# Binder edits at the surface of a Sphingomonadaceae TetR/AcrR regulator

The binder covers a two-part surface on a TetR/AcrR family transcriptional regulator from Sphingomonadaceae. One part is an arginine-rich helix near the N-terminus, and the other is a histidine-bearing loop that leads into a helical stretch with a tyrosine. The binder is a 94-residue minibinder that meets this surface with its first two helices. All structures here are computed, and the changes in binding come from a model assessing those predicted interfaces, with nothing measured.

Target sequence: MNGRAGVATARAARSDGKTRLILAAEQLFAKGGIDGVSLREIAAAAGQGNHHAVQYHFGSREGLVHAIFVHRMQQMEARRGEMLAAAEAAGRLSDARAIVEIIFLPQLELPGQRDNHSYAYFLLLYLLRNDGRDFGDFGAELPPNIARALQLLRQRLDFLPEHIAQRRLVTACFMFLNMLTAYADDRVRSSDDESFEDAVDDTLGQIVLATCMPLGSARV

Starting binder sequence: SEVDELYKEALEFAKEAMNIFKILKENEGSDGEDIELMKKRLKEDKEILKELIKMIKENGGSKEELKKKIKEEFKDIFSEDQFDFLFEVIDEVD

In silico complex, binder last:
């Protein structure tokens, strides 16, 4: 009994420290670039007394980058499960718009993200960096609900060669991330005529059309 | 299952212990506040790992299965001397 209580206490303390590093890293990478921020700066920002905290928790910068992705994907899983269940009950699991909403909208509900979109900036910078190691899904098994949603979208794209379907899915990610980052910085500062909700709705519509369009008849 | 969750926890502490072992080895002969904090943390991680192993055994798991999971999870990440260090810690548990 005491051993289990001692382990639970230690696990909670380690998990809290790891989470602080992940969140600090996401914010700093979003502002300074994934390669533009030192691991020591991240440790300091997370309130860690040891300059090597990132190294011993995550092994490397790459391990920390992966941990950010995993952390945020787990946070979205419950919401995606709810949306999948609702879409199934409504007979909409083959509806491309419903599937695209399940994939992208949960990101808007991530804690602390509505004002600065630090995860959106982080993910955009990661994709542009083209690290090459994680194949766009960060190399690990995806949690079940996002994996199901992506499978459903892939089924809507079964008329395409695999490489084109993959390219369109990556393009869809860039479209959504660009809208979030542009709205947070430029459109909020430059225009009052469009609500955030309108911008999201329009962008999701564009994503559905661009992703699901027939293979062009004029193409060789 | 409960034992599968215990294995996952043990893997996290094993990873941290092996990372600290490498850092301390690369800084052998050094002293300073950072090094002493890492030595203290390594000691804590070893004790936590030993308690997790006892819980794994109580729930039907084994040290041999844990070692296998550690090798599978980290074979491309850690060196043989990091595995030797960790397996010695694991073997200290009856």
């Amino acid at each position: 009994m005491n051993g289990r209580a001692g382990v639970a206490t230690a696990r909670a303390a380690r998990s809290d420290g790891k989470t602080r590093l992940i969140l600090a890293a996401e914010q700093l990478f979003a502002k300074g670039g994934i390669d533009g921020v030192s691991l020591r700066e991240i440790a300091a920002a997370a309130g860690q007394g040891n300059h090597h905290a990132v190294q011993y928790h995550f092994g490397s910068r790459e391990g920390l980058v992966h941990a950010i992705f995993v952390h945020r994907m787990q946070q979205m899983e419950a919401r995606r499960g709810e949306m999948l269940a609702a879409a199934e009950a409504a007979g909409r699991l083959s509806d491309a718009r419903a599937i695209v909403e399940i994939i992208f909208l949960p990101q808007l509900e991530l804690p602390g993200q509505r004002d600065n979109h630090s995860y959106a900036y982080f993910l955009l910078l990661y994709l542009l960096r083209n690290d090459g190691r994680d194949f766009g899904d960060f190399g690990a098994e995806l949690p079940p609900n996002i994996a199901r949603a992506l499978q459903l979208l892939r089924q809507r794209l079964d008329f395409l060669p695999e490489h084109i379907a993959q390219r369109r899915l990556v393009t869809a990610c860039f479209m959504f991330l660009n809208m979030l980052t542009a709205y947070a910085d430029d459109r909020v500062r430059s225009s009052d005529d469009e609500s955030f909700e309108d911008a999201v709705d329009d962008t999701l519509g564009q994503i559905v059309l661009a992703t699901c369009m027939p293979l062009g008849s004029a193409r060789v | 299952s409960e034992v599968d969750e215990l294995y996952k926890e043990a893997l996290e502490f094993a990873k941290e212990a092996m990372n600290i072992f490498k850092i301390l080895k690369e800084n052998e002969g050094s002293d300073g506040e950072d090094i002493e904090l890492m030595k203290k943390r390594l000691k804590e991680d070893k004790e936590i790992l030993k308690e997790l192993i006892k819980m794994i055994k109580e729930n039907g798991g084994s040290k041999e299965e844990l070692k296998k999971k550690i090798k599978e999870e980290f074979k491309d990440i850690f060196s043989e001397d990091q595995f030797d260090f960790l397996f010695e810690v694991i073997d200290e548990v009856d």

Each design is made by editing the running best and is compared with it. The starting binder is the first running best.

## Helix 2 and the target's N-terminal helix

The first design carries E36K, and predicted binding is essentially unchanged. Position 36 lies in binder helix 2 and has no lasting contact with the target as either glutamate or lysine, which probably explains why the charge reversal is tolerated. Elsewhere, binder Asp34 settles against target Asn50. The edit is not kept.

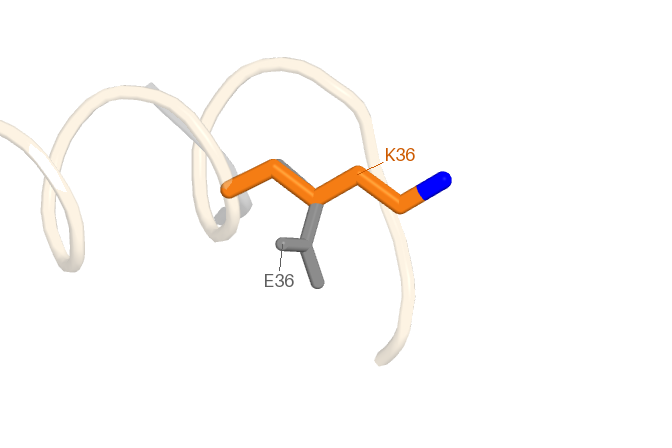
Close-up of E36K, with the old side chain in gray and the new one in orange; target residues, blue in these views, are too distant to appear here. In every panel, a dashed line is a polar contact in that particular model; the text follows the consensus of the predictions, so the two can differ.

With E12Y and I48V together, predicted affinity is lower. Glu12, in binder helix 1, forms a salt bridge with target Lys18, whereas tyrosine gives up that charge pairing and lies against Arg11, Arg14 and Lys18. In helix 2, Ile48 rests on target Ala10, and the shorter valine meets Val7 instead. Either the lost charge or the altered packing could be responsible, and neither edit is retained.

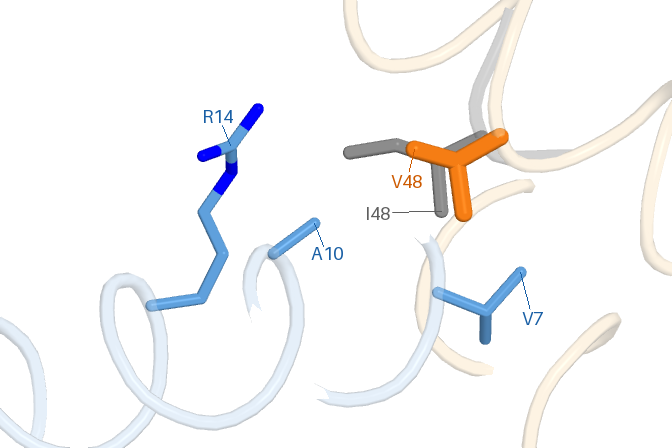
Close-up of I48V with target Val7, Ala10 and Arg14.

E51K makes no appreciable difference to predicted binding. Binder Glu51, in helix 2, lies against target Val7, and lysine keeps that contact while also reaching Gly3. Both side chains have a hydrocarbon stem, which may matter more than the terminal charge beside these uncharged residues. The starting binder remains the running best.

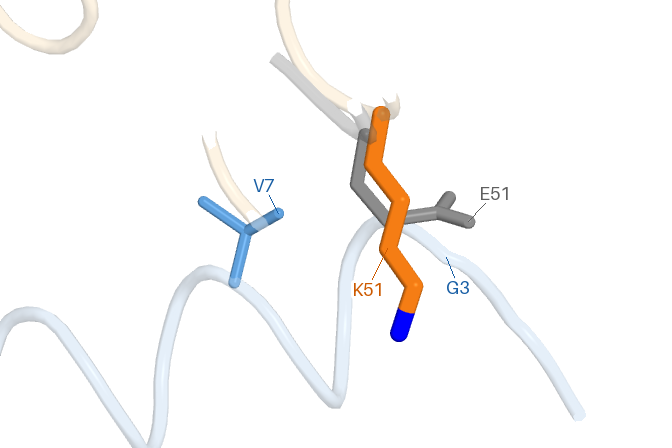
Close-up of E51K with target Gly3 and Val7.

## Helix 1, from the histidine loop to the arginines

The I23H design is a much poorer predicted binder. Ile23 of binder helix 1 nestles against target His52 and Gln55. With histidine there, the model cannot place the binder reliably, so no new contacts can be described. A flat, polar ring is plausibly a poor substitute for a branched hydrocarbon at this spot, and the edit is dropped.

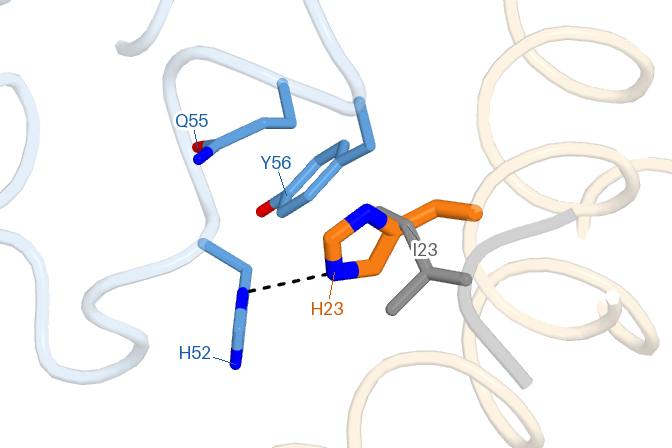
Close-up of I23H with target His52, Gln55 and Tyr56.

When K15E is combined with I53V, predicted binding is improved. Lys15 in binder helix 1 only grazes target His57 and Phe58, and the glutamate replacing it has no persistent contact. Position 53, in helix 2, has none before or after. The gains appear elsewhere: binder Glu5 and Glu12 form salt bridges with target Arg11, and binder Met55 reaches Gly3. A more negative helix 1 may suit the basic target surface, but the effects of the two edits cannot be separated. Both are carried into the new running best.

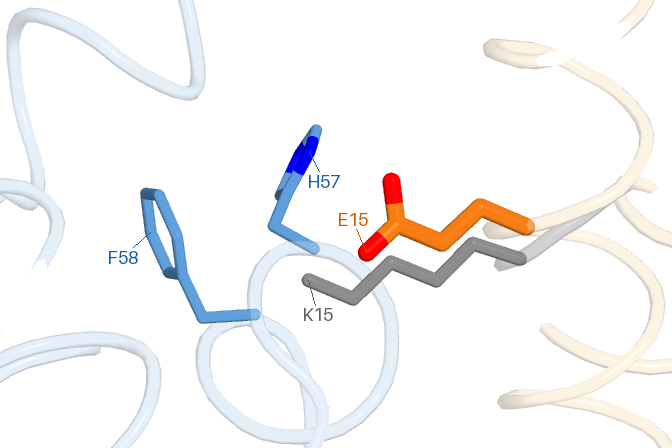
Close-up of K15E with target His57 and Phe58.

E12I gives a lower predicted affinity. In the running best, binder Glu12 pairs with target Arg11. Isoleucine still touches that arginine but cannot complement its charge, and the binder also loses the Glu5 bridge to Arg11 and the Met55 contact with Gly3. Nonpolar contact alone seems insufficient at position 12, so glutamate stays.

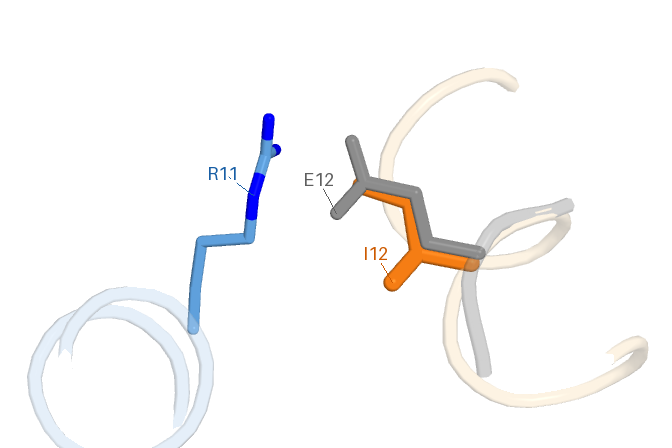
Close-up of E12I with target Arg11.

After E16P, predicted binding is sharply reduced. Binder Glu16 sits in the middle of helix 1, where it forms a salt bridge with target Arg14 and leans on Tyr56, linking the two parts of the site. The proline variant has no dependable modelled position on the target. Proline removes the charge and also lacks the backbone hydrogen needed for helical hydrogen bonding, and either could contribute. The edit is discarded.

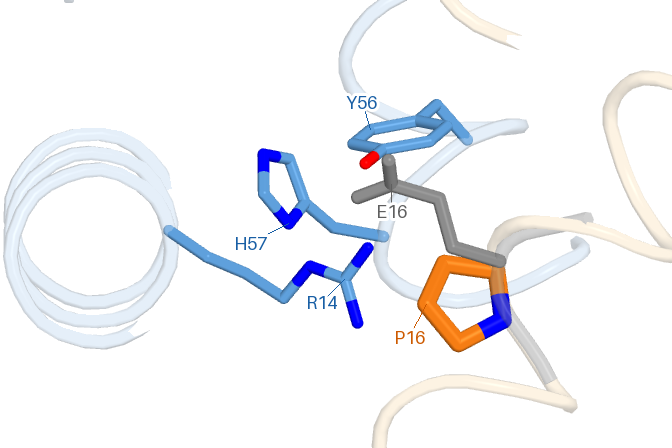
Close-up of E16P with target Arg14, Tyr56 and His57.

Pairing E12D with R41Y yields a poorer predicted binder. Aspartate keeps the negative charge at binder position 12 but is shorter, and it only brushes target Lys18 where glutamate bridged to Arg11. In helix 2, binder Arg41 lies against target Arg14 and Tyr56, and tyrosine keeps those contacts while removing the like-charge encounter with Arg14.

The surrounding interface also shifts. Binder Leu37, Ile48 and Glu51 gain contacts with target Asn50, Arg11 and Arg4, respectively, while binder Glu5 loses its bridge to Arg11, Glu9 its packing against Arg11, and Phe13 its contact with Ala10. The result fits a need for both length and charge at position 12, although R41Y may share the responsibility. Neither edit is kept.

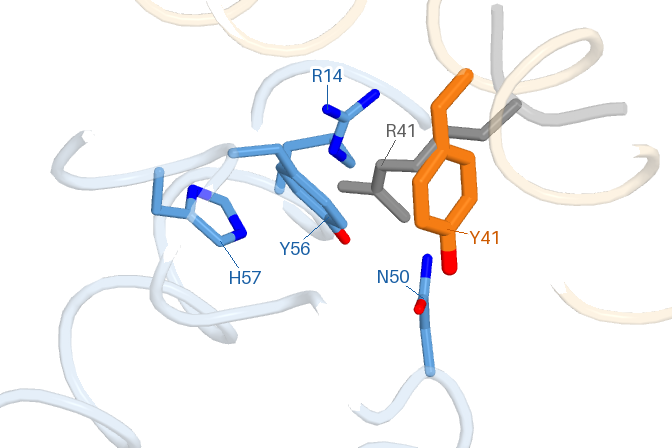
Close-up of R41Y with target Arg14, Asn50, Tyr56 and His57.

Predicted binding is reduced by E5K. Glu5, near the start of binder helix 1, forms a salt bridge with target Arg11, whereas lysine makes no stable contact. The bridge from binder Glu12 to the same arginine disappears as well. A positive charge here probably disturbs the acidic cluster around Arg11, and the running best keeps Glu5.

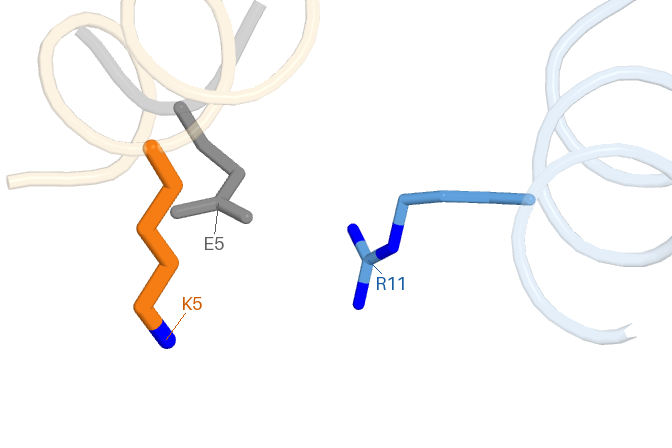
Close-up of E5K with target Arg11.

## The Asn50 loop and the Tyr56 patch

With D34R, predicted affinity is far lower. Asp34 of binder helix 2 sits against target Asn50 and His51, with a backbone hydrogen bond to Asn50. The arginine variant cannot be positioned with confidence. A long, positive side chain may be hard to accommodate where a short acid fits close to the loop, and the edit is set aside.

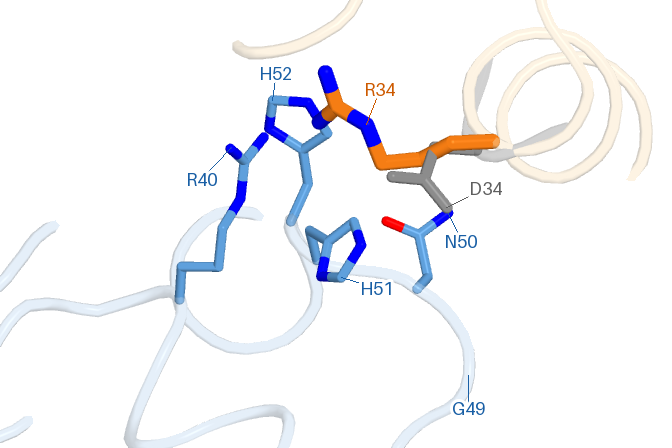
Close-up of D34R, with the variant laid onto the earlier design's pose, showing target Arg40, Gly49, Asn50, His51 and His52.

The design carrying D34Q and M55A is a far poorer predicted binder. Glutamine is neutral and longer than the aspartate that fits against target Asn50 and His51. Farther along binder helix 2, alanine removes most of the methionine side chain that covers target Gly3 and Arg4. The resulting complex is too uncertain for its contacts to be read. Both ends of the interface are altered at once, so the loss cannot be assigned to one edit, and neither goes forward.

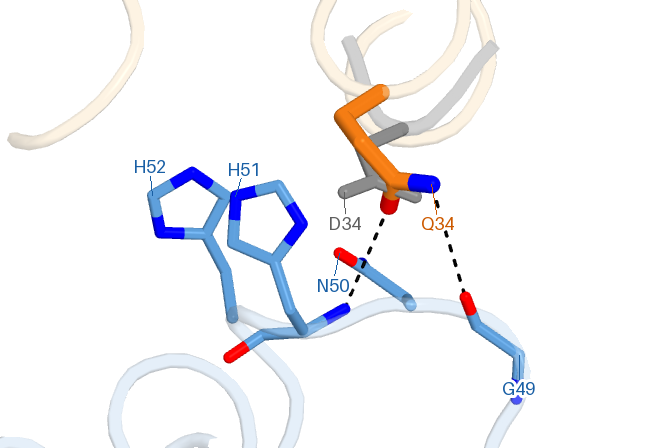
Close-up of D34Q with target Gly49, Asn50, His51 and His52.

Introducing I20S with R41Q greatly reduces predicted binding. Binder Ile20, from helix 1, and Arg41, from helix 2, both press against target Tyr56, and Arg41 also meets Arg14. Serine and glutamine are smaller and offer less hydrocarbon surface to the tyrosine ring. The model finds no convincing arrangement for this variant. Poorer enclosure of Tyr56 is a reasonable explanation, though the share of each edit is unknown, and both are dropped.

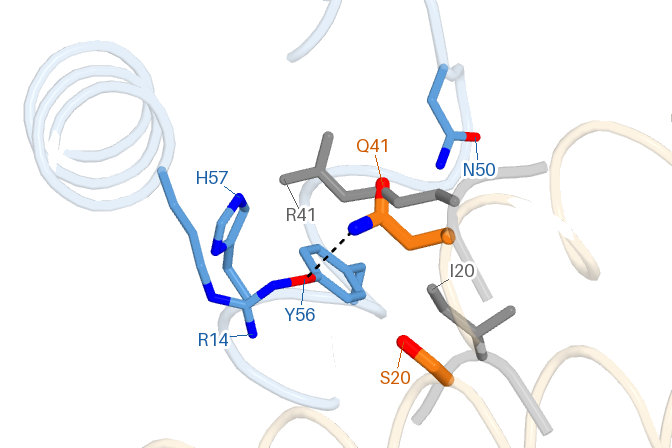
Close-up of R41Q and I20S with target Arg14, Asn50, Tyr56 and His57.

R41D on its own lowers predicted affinity steeply. Because binder Arg41 sits close to target Arg14, an acid might seem the natural partner, yet the aspartate variant has no reliable bound geometry. The long arginine side chain may be worth more as a packing surface for Arg14 and Tyr56 than it costs in repulsion. Aspartate would also add negative charge near binder Glu16, Glu44 and Asp45, which already pair with Arg14. This reading fits the milder loss in the design with bulky Tyr41, although that design has a second edit. Arg41 is retained.

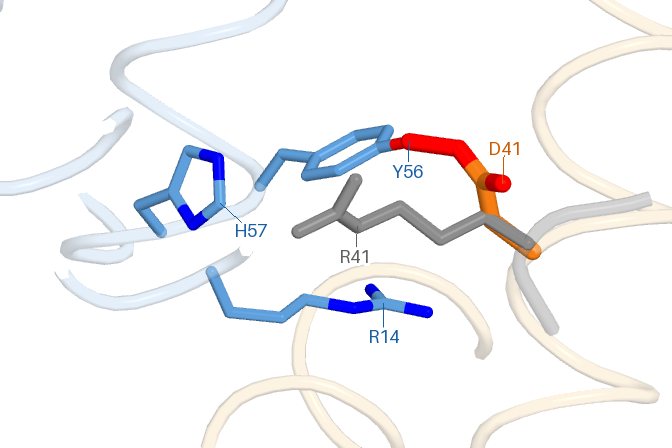
Close-up of R41D with target Arg14, Tyr56 and His57.

## Helix 4 and the borders of the arginine and tyrosine patches

L86V leaves predicted binding about where it was. Position 86 belongs to binder helix 4, and neither leucine nor valine engages the target there. Trimming this side chain apparently has little bearing on the interface, and the edit is not adopted.

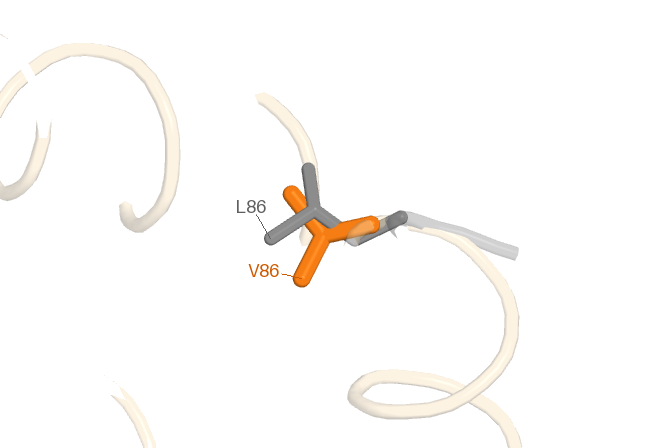
Close-up of L86V, with no target residue near enough to be drawn.

The E9V design is a better predicted binder. Glu9, in binder helix 1, forms salt bridges with target Arg4 and Arg11 and also lies along Arg11. Valine keeps only the packing against Arg11, and binder Met55 loses its contact with Gly3. These losses do not explain the gain. One possibility is that, with Glu5 and Glu12 already pairing with Arg11, a small nonpolar residue against the arginine's stem serves better than another acid. E9V joins the running best.

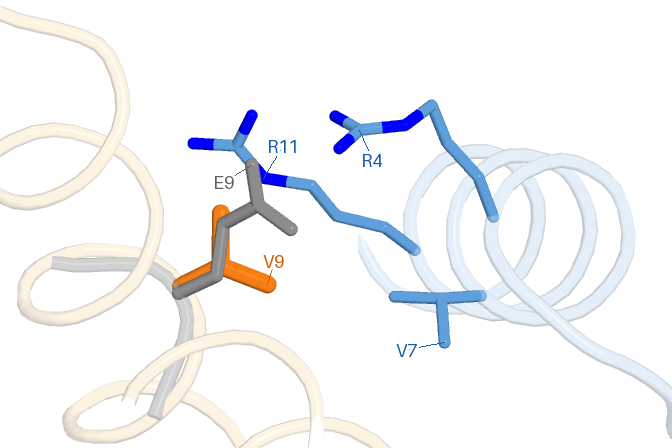
Close-up of E9V with target Arg4, Val7 and Arg11.

Predicted affinity holds roughly level with E44D. Glu44 in binder helix 2 forms a salt bridge with target Arg14, which the shorter aspartate only just reaches. Binder Glu16 and Asp45 also pair with that arginine and may make this bridge dispensable. The running best keeps glutamate.

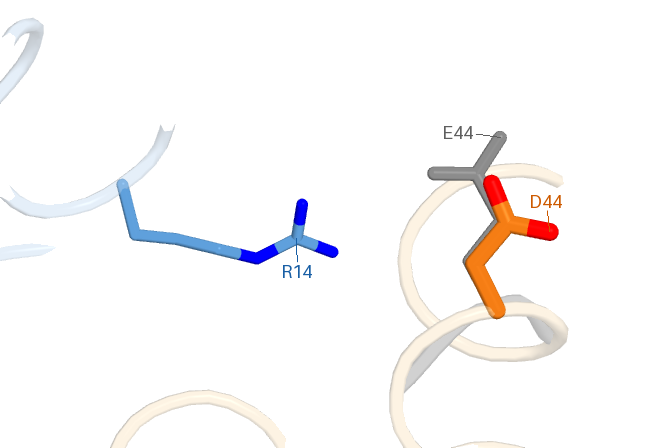
Close-up of E44D with target Arg14.

M38L raises predicted affinity. Met38, in binder helix 2, rests against target His52 and Tyr56. Leucine preserves those contacts and adds Asn50, while farther along the helix binder Glu51 gains contact with target Gly3. The branched, less flexible side chain may fit the space between the loop and the tyrosine more snugly. The edit is carried forward.

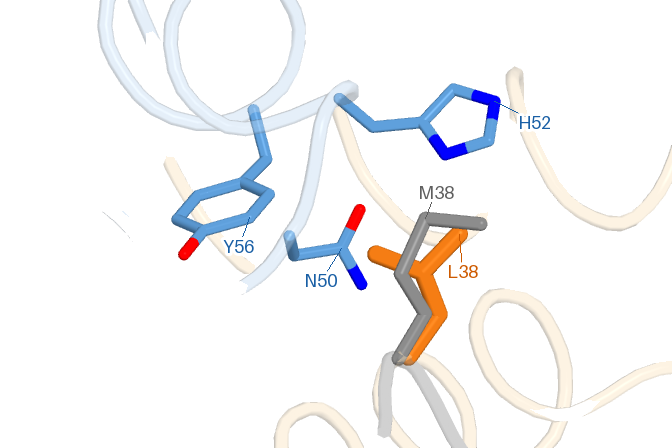
Close-up of M38L with target Asn50, His52 and Tyr56.

## The resulting interface

The best design overall carries E9V, K15E, M38L and I53V. It is a much better predicted binder than the starting sequence, and its interface is modelled with confidence.

Final binder sequence: SEVDELYKVALEFAEEAMNIFKILKENEGSDGEDIELLKKRLKEDKEILKELVKMIKENGGSKEELKKKIKEEFKDIFSEDQFDFLFEVIDEVD

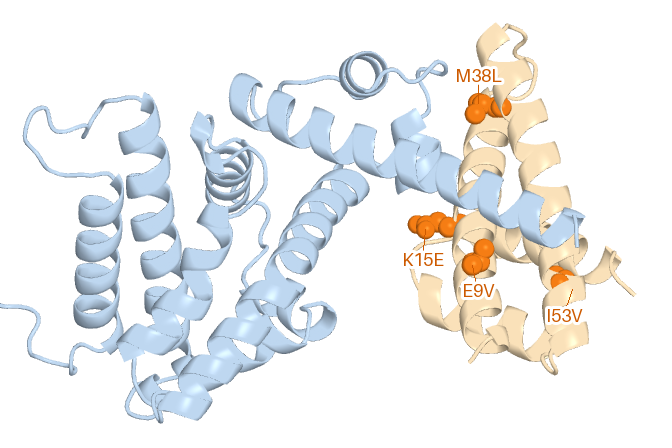
The whole final complex, with the target in pale blue, the binder in pale orange and the side chains that differ from the start as orange spheres.

Along the target's N-terminal helix, the predictions favor acidic side chains long enough to reach the arginines. Binder Glu2 pairs with Arg4, Glu5 and Glu12 with Arg11, and Glu16, Glu44 and Asp45 with Arg14. Glutamate is preferred at positions 5, 12 and 16 over the alternatives tried, while position 44 accepts either acid. Packing accompanies these charges: valine is favored over glutamate at position 9, Phe13 lies across target Ala10, Arg11 and Arg14, and binder Ile48, Glu51, Leu52 and Met55 cover the stretch from Gly3 to Val7.

Around target Tyr56 and His52, the predictions favor branched hydrophobic residues, supplied by binder Ile20, Ile23 and Leu38, together with the long side chain of Arg41. Binder Asn19 adds a hydrogen bond to the Tyr56 backbone, and the short, acidic Asp34 suits the target's loop at Asn50 and His51.

The predictions argue against a positive charge at binder position 5 or 34, proline at 16, histidine at 23, and a short acid at 41, even though it faces an arginine. Positions 36, 51 and 86 tolerate the substitutions tried, with no predicted gain.